The target is MtaR, a bacterial LysR-family regulator of methionine biosynthesis and transport.

Target sequence: MTLQQLKYAIEVANRGSMNEAAKRLFISQPSLSNAMKDLEEELRITIFERTNKGISLSKEGAEFLAYARQVVEQAELLEARYLNAKPSPQHFSVSTQTMRSR

Starting antibody Fv, numbered sequentially along each chain: VH: EVQLVESGPALVKPTQTLTLTCSFSGFSLSDLDLRISWIRQPPGKALEWLALIASFIPPDYITYSSSLKTRLTISKDTSKSQVVLTMTNMDPVDTATYYCARVERDYVPSSSYLDLWGRGTLVTVSS VL: QPVLTQPPSASGTPGQRVTISCSGSSSNIGKRGASWYQQVPGTAPKLLIYGNDERPSGVPDRFSGSKSATSASLAISGLQSEDEADYYCAATEVSDIFGTVFGGGTKLTVL

Folding the sequences together gives this model.
Amino acid sequence: MTLQQLKYAIEVANRGSMNEAAKRLFISQPSLSNAMKDLEEELRITIFERTNKGISLSKEGAEFLAYARQVVEQAELLEARYLNAKPSPQHFSVSTQTMRSR
Amino acid sequence: EVQLVESGPALVKPTQTLTLTCSFSGFSLSDLDLRISWIRQPPGKALEWLALIASFIPPDYITYSSSLKTRLTISKDTSKSQVVLTMTNMDPVDTATYYCARVERDYVPSSSYLDLWGRGTLVTVSS
Amino acid sequence: QPVLTQPPSASGTPGQRVTISCSGSSSNIGKRGASWYQQVPGTAPKLLIYGNDERPSGVPDRFSGSKSATSASLAISGLQSEDEADYYCAATEVSDIFGTVFGGGTKLTVL
Repeated sequence: MTLQQLKYAIEVANRGSMNEAAKRLFISQPSLSNAMKDLEEELRITIFERTNKGISLSKEGAEFLAYARQVVEQAELLEARYLNAKPSPQHFSVSTQTMRSR
Repeated sequence: EVQLVESGPALVKPTQTLTLTCSFSGFSLSDLDLRISWIRQPPGKALEWLALIASFIPPDYITYSSSLKTRLTISKDTSKSQVVLTMTNMDPVDTATYYCARVERDYVPSSSYLDLWGRGTLVTVSS
Repeated sequence: QPVLTQPPSASGTPGQRVTISCSGSSSNIGKRGASWYQQVPGTAPKLLIYGNDERPSGVPDRFSGSKSATSASLAISGLQSEDEADYYCAATEVSDIFGTVFGGGTKLTVL
């Protein structure tokens, strides 16, 4: 399981369309579809269900994506910490900002 | 139907502490997707972002406006479906309409936006 | 030094196209994009545009957004009298992914 797979799954969910998500991600629809199949196989769950209106989330998929968003967000916070940390804050508080950087 | 309603005192005296409550209902998502910001707007002036609390794999994520962070505290009580903002040492310049809003995320590009706003509550700070 | 800069006012006549600019930086708008909010006087702000160019349900397609490496733009085509409002751009704070910074707002007058 990779951060890239998580970002792909989130985008597919947000667009409700494999084709629209692939356009936003600048990759081919077959590559995105295969990456999603690989992720679902690895986790042994169905994340996406095809409907007559496009793609929707299964119940397991909605739960998985709630966690996936937090993993991606934590990775983004880690990056932001170091892109903005030089020089380090001199007046460090005992606030949740310290907890964010874990 | 998701709704946000702000509540708190309409009048506060200088130096007092303001406590505002954002009550929310109709969430179809788990607590992991709860993200609430506070924003204020002095009469005739621009929007100013104040604080955020987001549910997160422990601990919750909290951040404040850098200019006001020493005066602000945000917390949540998911059992009451409430988020609480406390602002210390109120001054007449803090007279504003205070809003709570739901924070949603987009991930390509990575961004945050305020998709649902409460109607706001006016707080006047006057002797 | 405001983080996001908007013109304080803009104007147009019914049926015209108006654009409102929002100048930021490569680290905020360039990297993380912008959102736009409409505030009719006496009401709460309402989301118009997110993710630079996405419209929520119920926002007419005459509202559109775009961005460059350091700035964002809101365009309103087919201007109507009901579009007279304040318009705010917003971006995500550089130091975190949830923090929001607003532009100073633009008062749009429909002549």

All structures and binding effects here are predictions rather than measurements, and may be mistaken.

Our first mutant is H:P109A + L:I97T, and it ranks about level with the start. (H: and L: mark the heavy and light chains; target residues have no prefix.) In CDR-L3, isoleucine rests against E73, E76 and L77, while the smaller threonine keeps only E76. H:109 has no lasting contact either way, but the pose shifts and H:D106 gains a salt bridge to R24, perhaps compensating. We keep neither swap.

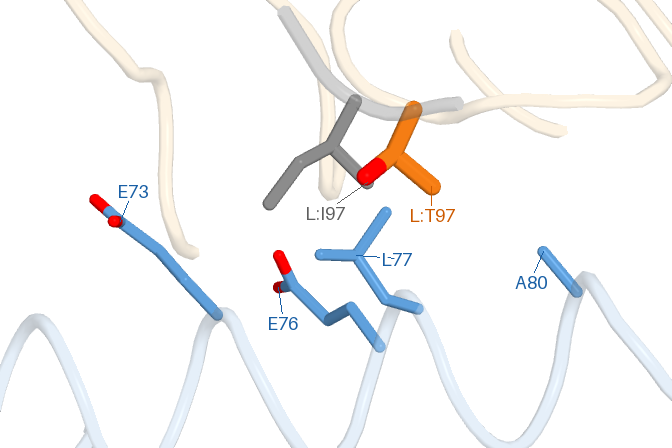
L:I97T beside E73, E76, L77 and A80, with the old side chain gray, the new one orange and target residues blue. Throughout, dashed lines are the polar contacts of just the one model drawn; the text goes by what most predictions agree on, which may be fewer bonds.

Next, H:D33N + L:F98Y is predicted to bind more tightly. In CDR-H1, the aspartate only grazes A66 and R69; asparagine settles against both and hydrogen-bonds to the A66 backbone. In CDR-L3, tyrosine keeps the contact with E73, adds a hydrogen bond to it and reaches L77. Either swap could be responsible, and this mutant becomes the parent sequence.

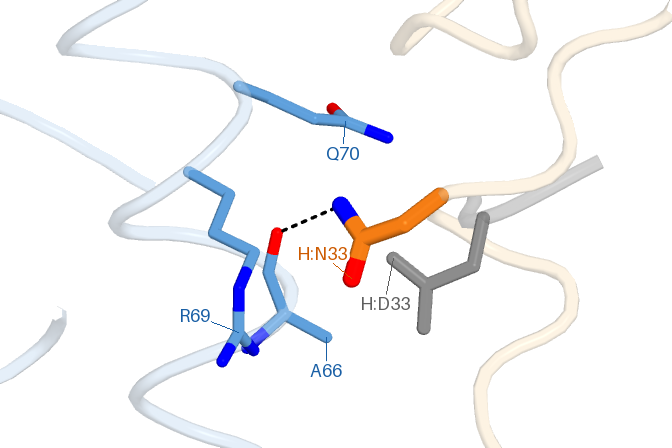
H:D33N with target residues A66, R69 and Q70.

With H:F56V + L:S95I, predicted affinity decreases. The CDR-H2 phenylalanine lies across Q70, E73, Q74 and L77, whereas valine reaches only Q70. L:95 skims A80 and N84 either way, so the missing ring is the likelier cause.

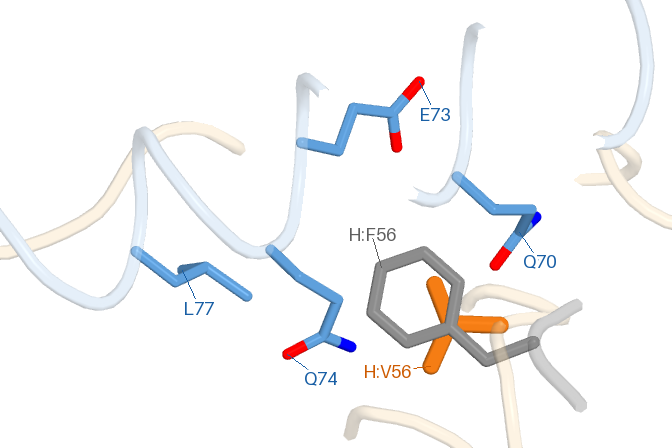
H:F56V beside Q70, E73, Q74 and L77.

L:R32M + L:V94A leaves the prediction essentially unchanged. Methionine gives up a faint touch on A80, and alanine trades a backbone hydrogen bond to N84 for packing. L:K31 now hydrogen-bonds to N84, which may balance the exchange. The parent sequence stays.

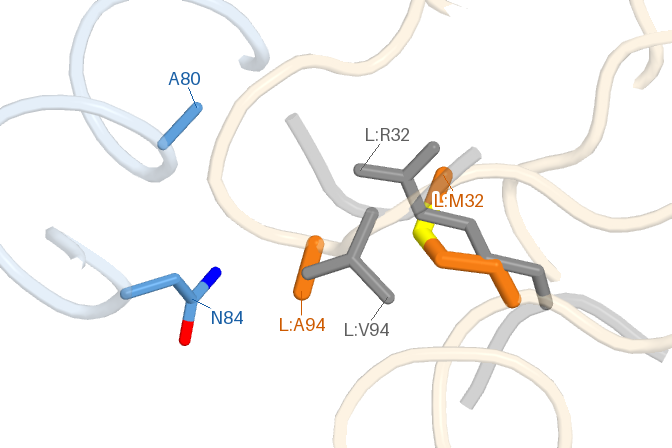
L:R32M + L:V94A with A80 and N84.

What about H:R35Y? It ranks about the same as the parent sequence. The salt bridge to E73 becomes a hydrogen bond with packing, and the pose adjusts. A positive charge seems dispensable here, but the swap is not carried forward.

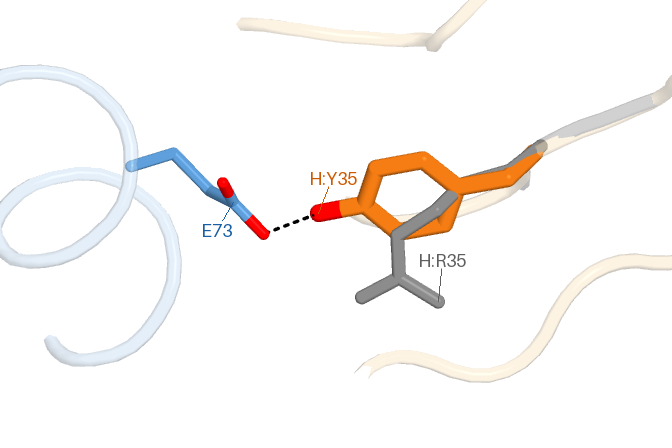
H:R35Y at E73, with the old binder laid onto the new pose.

H:R105L is predicted to bind far more weakly. This CDR-H3 arginine lies against E73 and forms a salt bridge with E76. Leucine preserves the packing but has no charge to offer, which suggests that the E76 pairing matters. As the binder moves, H:Y107 also loses R69 and L:I97 loses L77.

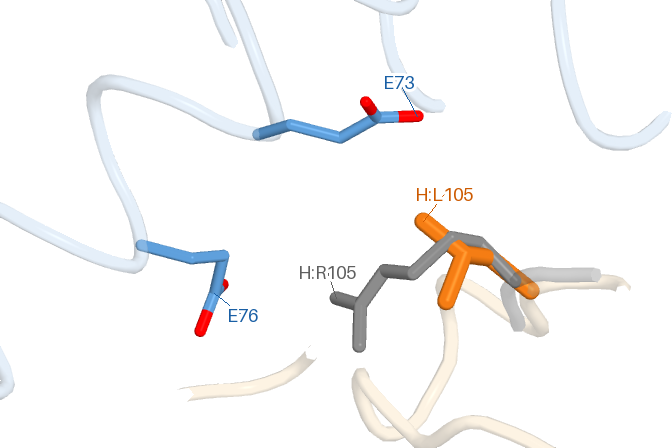
H:R105L beside E73 and E76.

The mutant H:Y61R + H:S110K comes out far behind in the prediction. H:Y61 sits against L77, which arginine hardly reaches. H:S110 hydrogen-bonds to E76, while the longer lysine leans on it and pairs with E79. The pose moves, and H:L32 loses its hold on Y67 and Q70. The new salt bridge apparently cannot repay these losses.

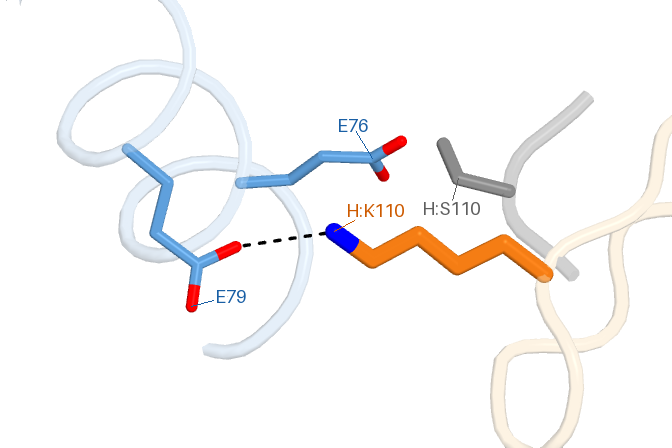
H:S110K with E76 and E79.

H:L32Y is computed to be unfavorable. Leucine nestles against A66 and Y67, with a backbone hydrogen bond to Q70; tyrosine retains only A66. H:F56 also comes away from E73, Q74 and L77, so the larger side chain may disturb neighboring packing.

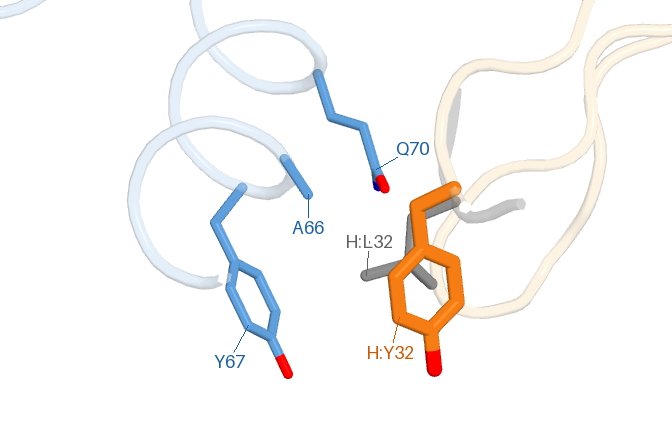
H:L32Y beside A66, Y67 and Q70.

Now take H:R35Y + L:I97N, which ranks far worse. No reliable bound arrangement emerges, so there are no new contacts to read. Since H:R35Y alone is roughly neutral, suspicion falls on putting polar asparagine where isoleucine meets E73, E76 and L77, or on the combination.

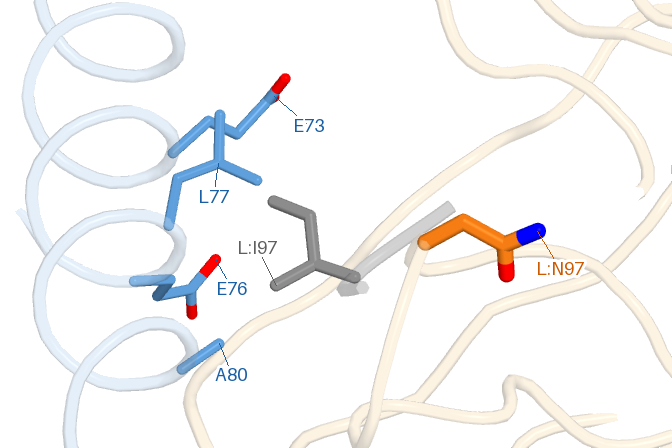
L:I97N near E73, E76, L77 and A80, with the mutant laid onto the earlier design's pose.

For H:N33D + L:K31R, predicted affinity decreases. Returning to aspartate removes the hydrogen bond and packing at A66, leaving a glancing contact with R69. The new light-chain arginine merely brushes L83, where lysine had no stable contact, so the heavy-chain swap looks more influential.

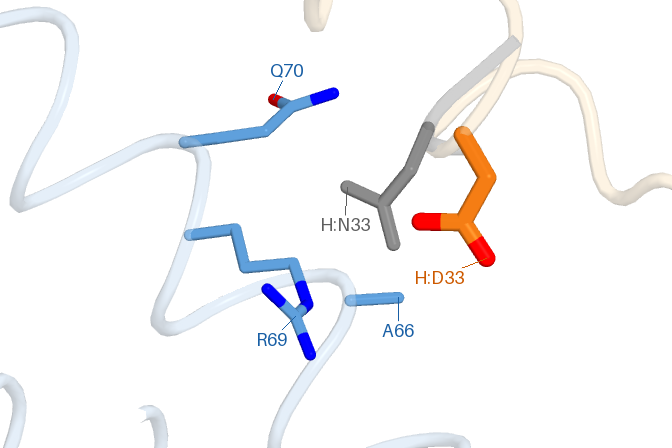
H:N33D with A66, R69 and Q70.

H:L32F + L:E54A ranks worse. Phenylalanine covers A66, Y67 and Q70 but lacks the backbone hydrogen bond to Q70. In CDR-L2, alanine abandons the glutamate's salt bridges to R15 and R24. Either loss could matter, even though H:D106 picks up R15.

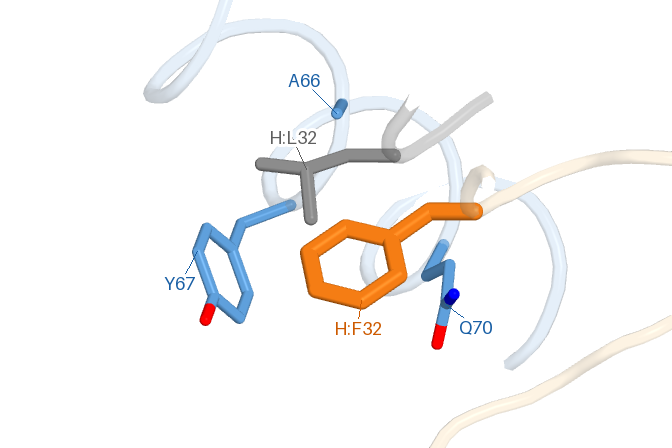
H:L32F beside A66, Y67 and Q70.

With H:P109L, predicted affinity increases. The CDR-H3 proline has no lasting target contact, and leucine only grazes R24, while neighboring H:V108 moves from L25 to R24. These contacts explain little. The earlier mutant containing H:P109A was neutral, so simply removing proline may not suffice, though a second swap clouds that comparison. H:P109L joins the parent sequence.

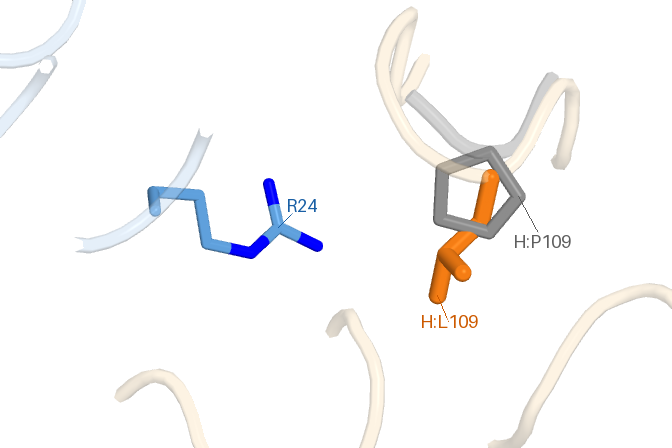
H:P109L with target residue R24.

L:G51D + L:D96E comes out about even in the prediction. Aspartate forms a salt bridge with R24, which glycine scarcely reached, but L:E54 loses its own bridge to that arginine. One acid seems simply to replace another. L:96 stays without a regular partner, and neither swap is kept.

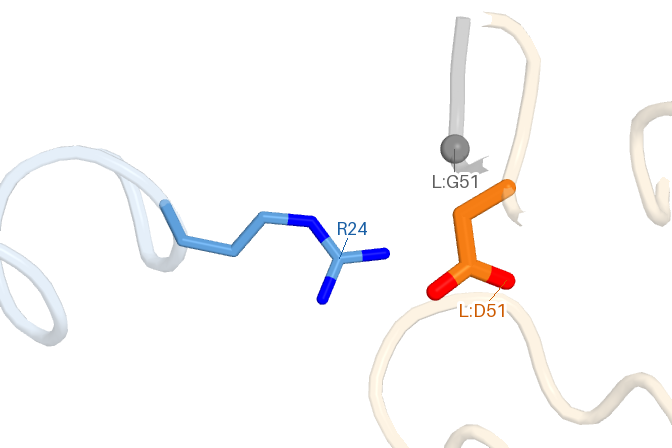
L:G51D beside R24.

H:Y107F + H:V108I is predicted to bind more weakly. Phenylalanine keeps the ring's contacts with I10, R69, V72 and E73 and adds E76, but has no hydroxyl to hydrogen-bond to E73. Isoleucine extends valine's R24 contact to E11 and L25. Broader packing may not replace that hydrogen bond, although we cannot separate the swaps.

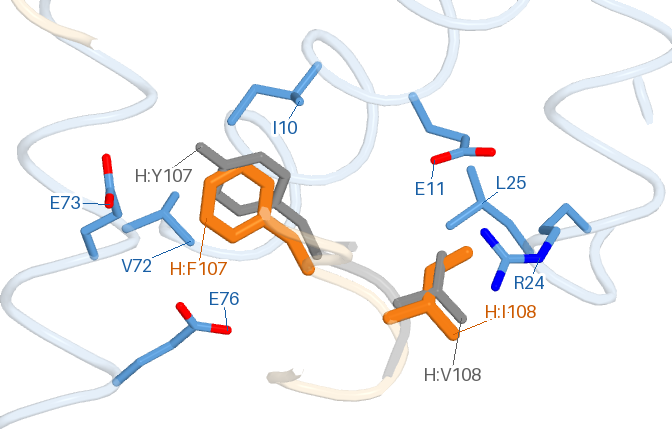
H:Y107F + H:V108I among I10, E11, R24, L25, V72, E73 and E76.

H:Y61E + H:Y107F is computed to be unfavorable. Glutamate keeps the L77 contact and hydrogen-bonds to Q74, but H:F56 loses both of those residues. The bond from H:107 to E73 disappears again, a shared loss that points toward the hydroxyl without isolating it.

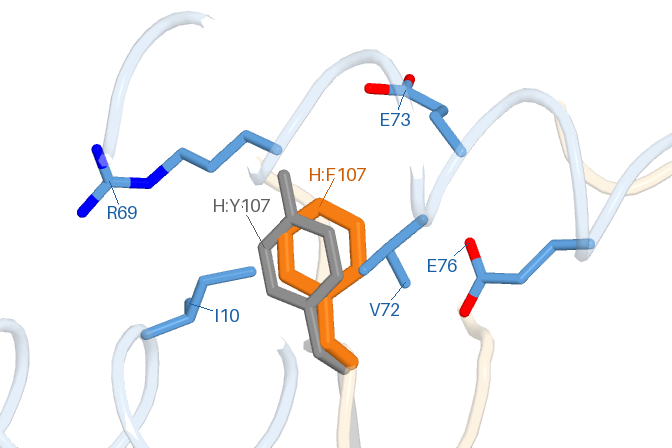
H:Y107F with I10, R69, V72, E73 and E76.

H:P59N + L:G99A comes out ahead in the prediction. Neither position, in CDR-H2 and CDR-L3 respectively, holds a consistent target contact before or after, so contacts do not explain the gain. Replacing proline and glycine could alter the loops' preferred shapes. Both swaps enter the parent sequence.

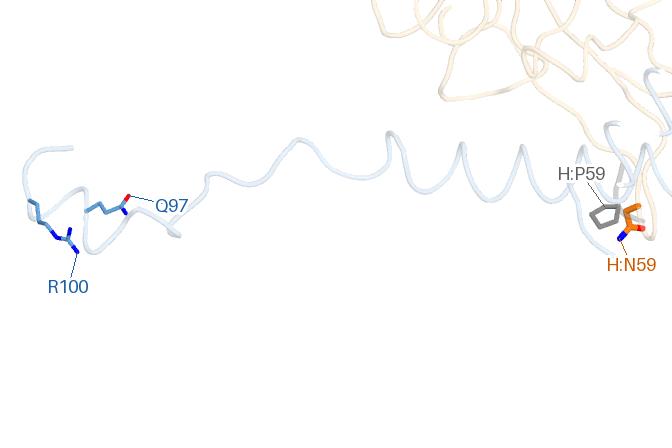
H:P59N with target residues Q97 and R100.

H:L32H + L:Y98K ranks far worse. Histidine keeps A66 and the backbone hydrogen bond to Q70 but loses Y67. Lysine still meets L77 and replaces tyrosine's hydrogen bond to E73 with a salt bridge. Lost hydrophobic packing and the cost of shielding a charge from water are both plausible causes.

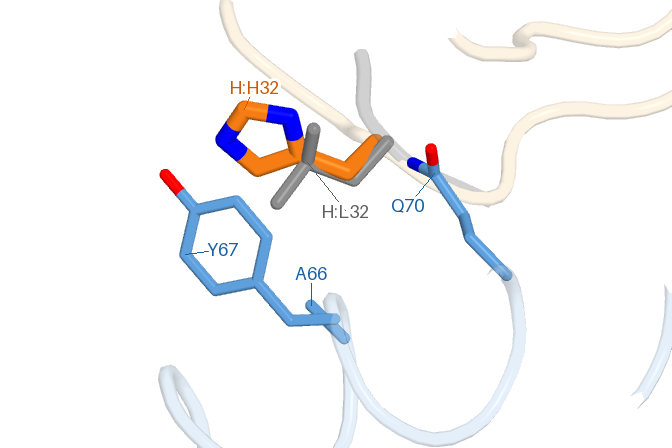
H:L32H beside A66, Y67 and Q70.

On its own, H:N33D decreases predicted affinity. Aspartate gains a salt bridge to R69 but surrenders the packing on A66 and R69 and the hydrogen bond to the A66 backbone. Asparagine's amide can donate to a backbone carbonyl, as a carboxylate cannot, which fits every mutant at this position.

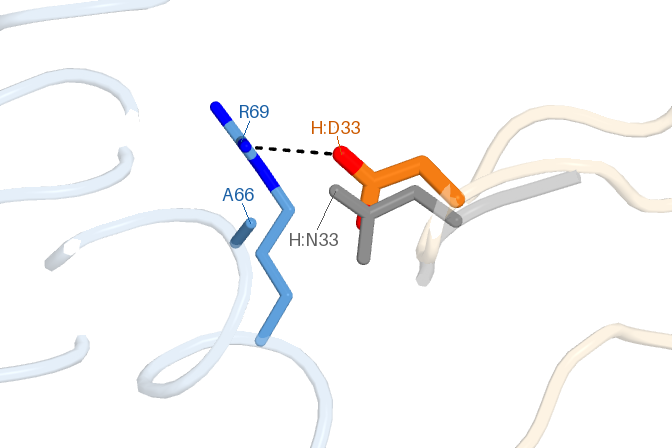
H:N33D near A66 and R69, with the old binder laid onto the new pose.

The best design overall carries H:D33N + H:P59N + H:P109L + L:F98Y + L:G99A. It ranks far better than the start, and its interface is predicted with confidence.

Final sequence: VH: EVQLVESGPALVKPTQTLTLTCSFSGFSLSDLNLRISWIRQPPGKALEWLALIASFIPNDYITYSSSLKTRLTISKDTSKSQVVLTMTNMDPVDTATYYCARVERDYVLSSSYLDLWGRGTLVTVSS VL: QPVLTQPPSASGTPGQRVTISCSGSSSNIGKRGASWYQQVPGTAPKLLIYGNDERPSGVPDRFSGSKSATSASLAISGLQSEDEADYYCAATEVSDIYATVFGGGTKLTVL

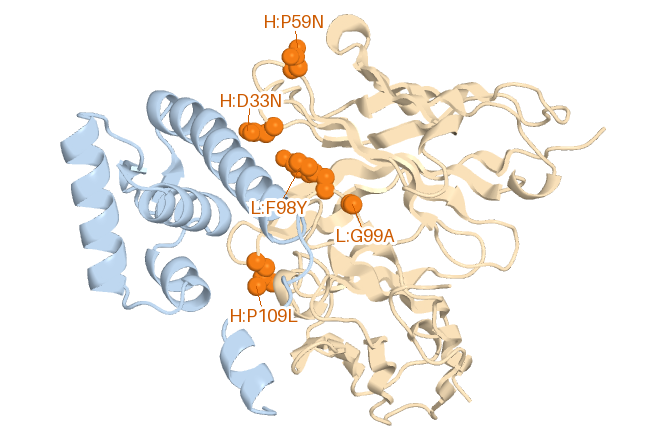
The whole final complex, with the target pale blue, the binder pale orange and side chains that differ from the start as orange spheres.

So what does MtaR want from a binder? Along its helix from A66 to L77, the predictions favor hydrogen-bond donors set among well-fitted hydrophobic side chains. Near A66, Y67 and Q70, that means leucine at H:32, asparagine at H:33 and isoleucine at H:57. Around L77, it means aromatic rings at H:56 and H:61 and isoleucine at L:97, where threonine appears tolerable.

For the acidic pair, the predictions favor tyrosines at H:107 and L:98 and arginine or tyrosine at H:35 facing E73, with H:R105 and the small H:S110 facing E76. The basic R15 and R24 are met by L:E54, with H:D106 also pairing with R24. Leucine at H:109 and the combination of H:N59 and L:A99 are favored despite little direct contact.

The predictions argue against rings at H:32, aspartate at H:33 and leucine at H:105. Less certainly, because the swaps came in pairs, they discourage shrinking H:F56, removing the H:Y107 hydroxyl or the L:E54 charge, placing asparagine at L:97, and introducing charges at H:61, H:110 or L:98, even where a new salt bridge forms.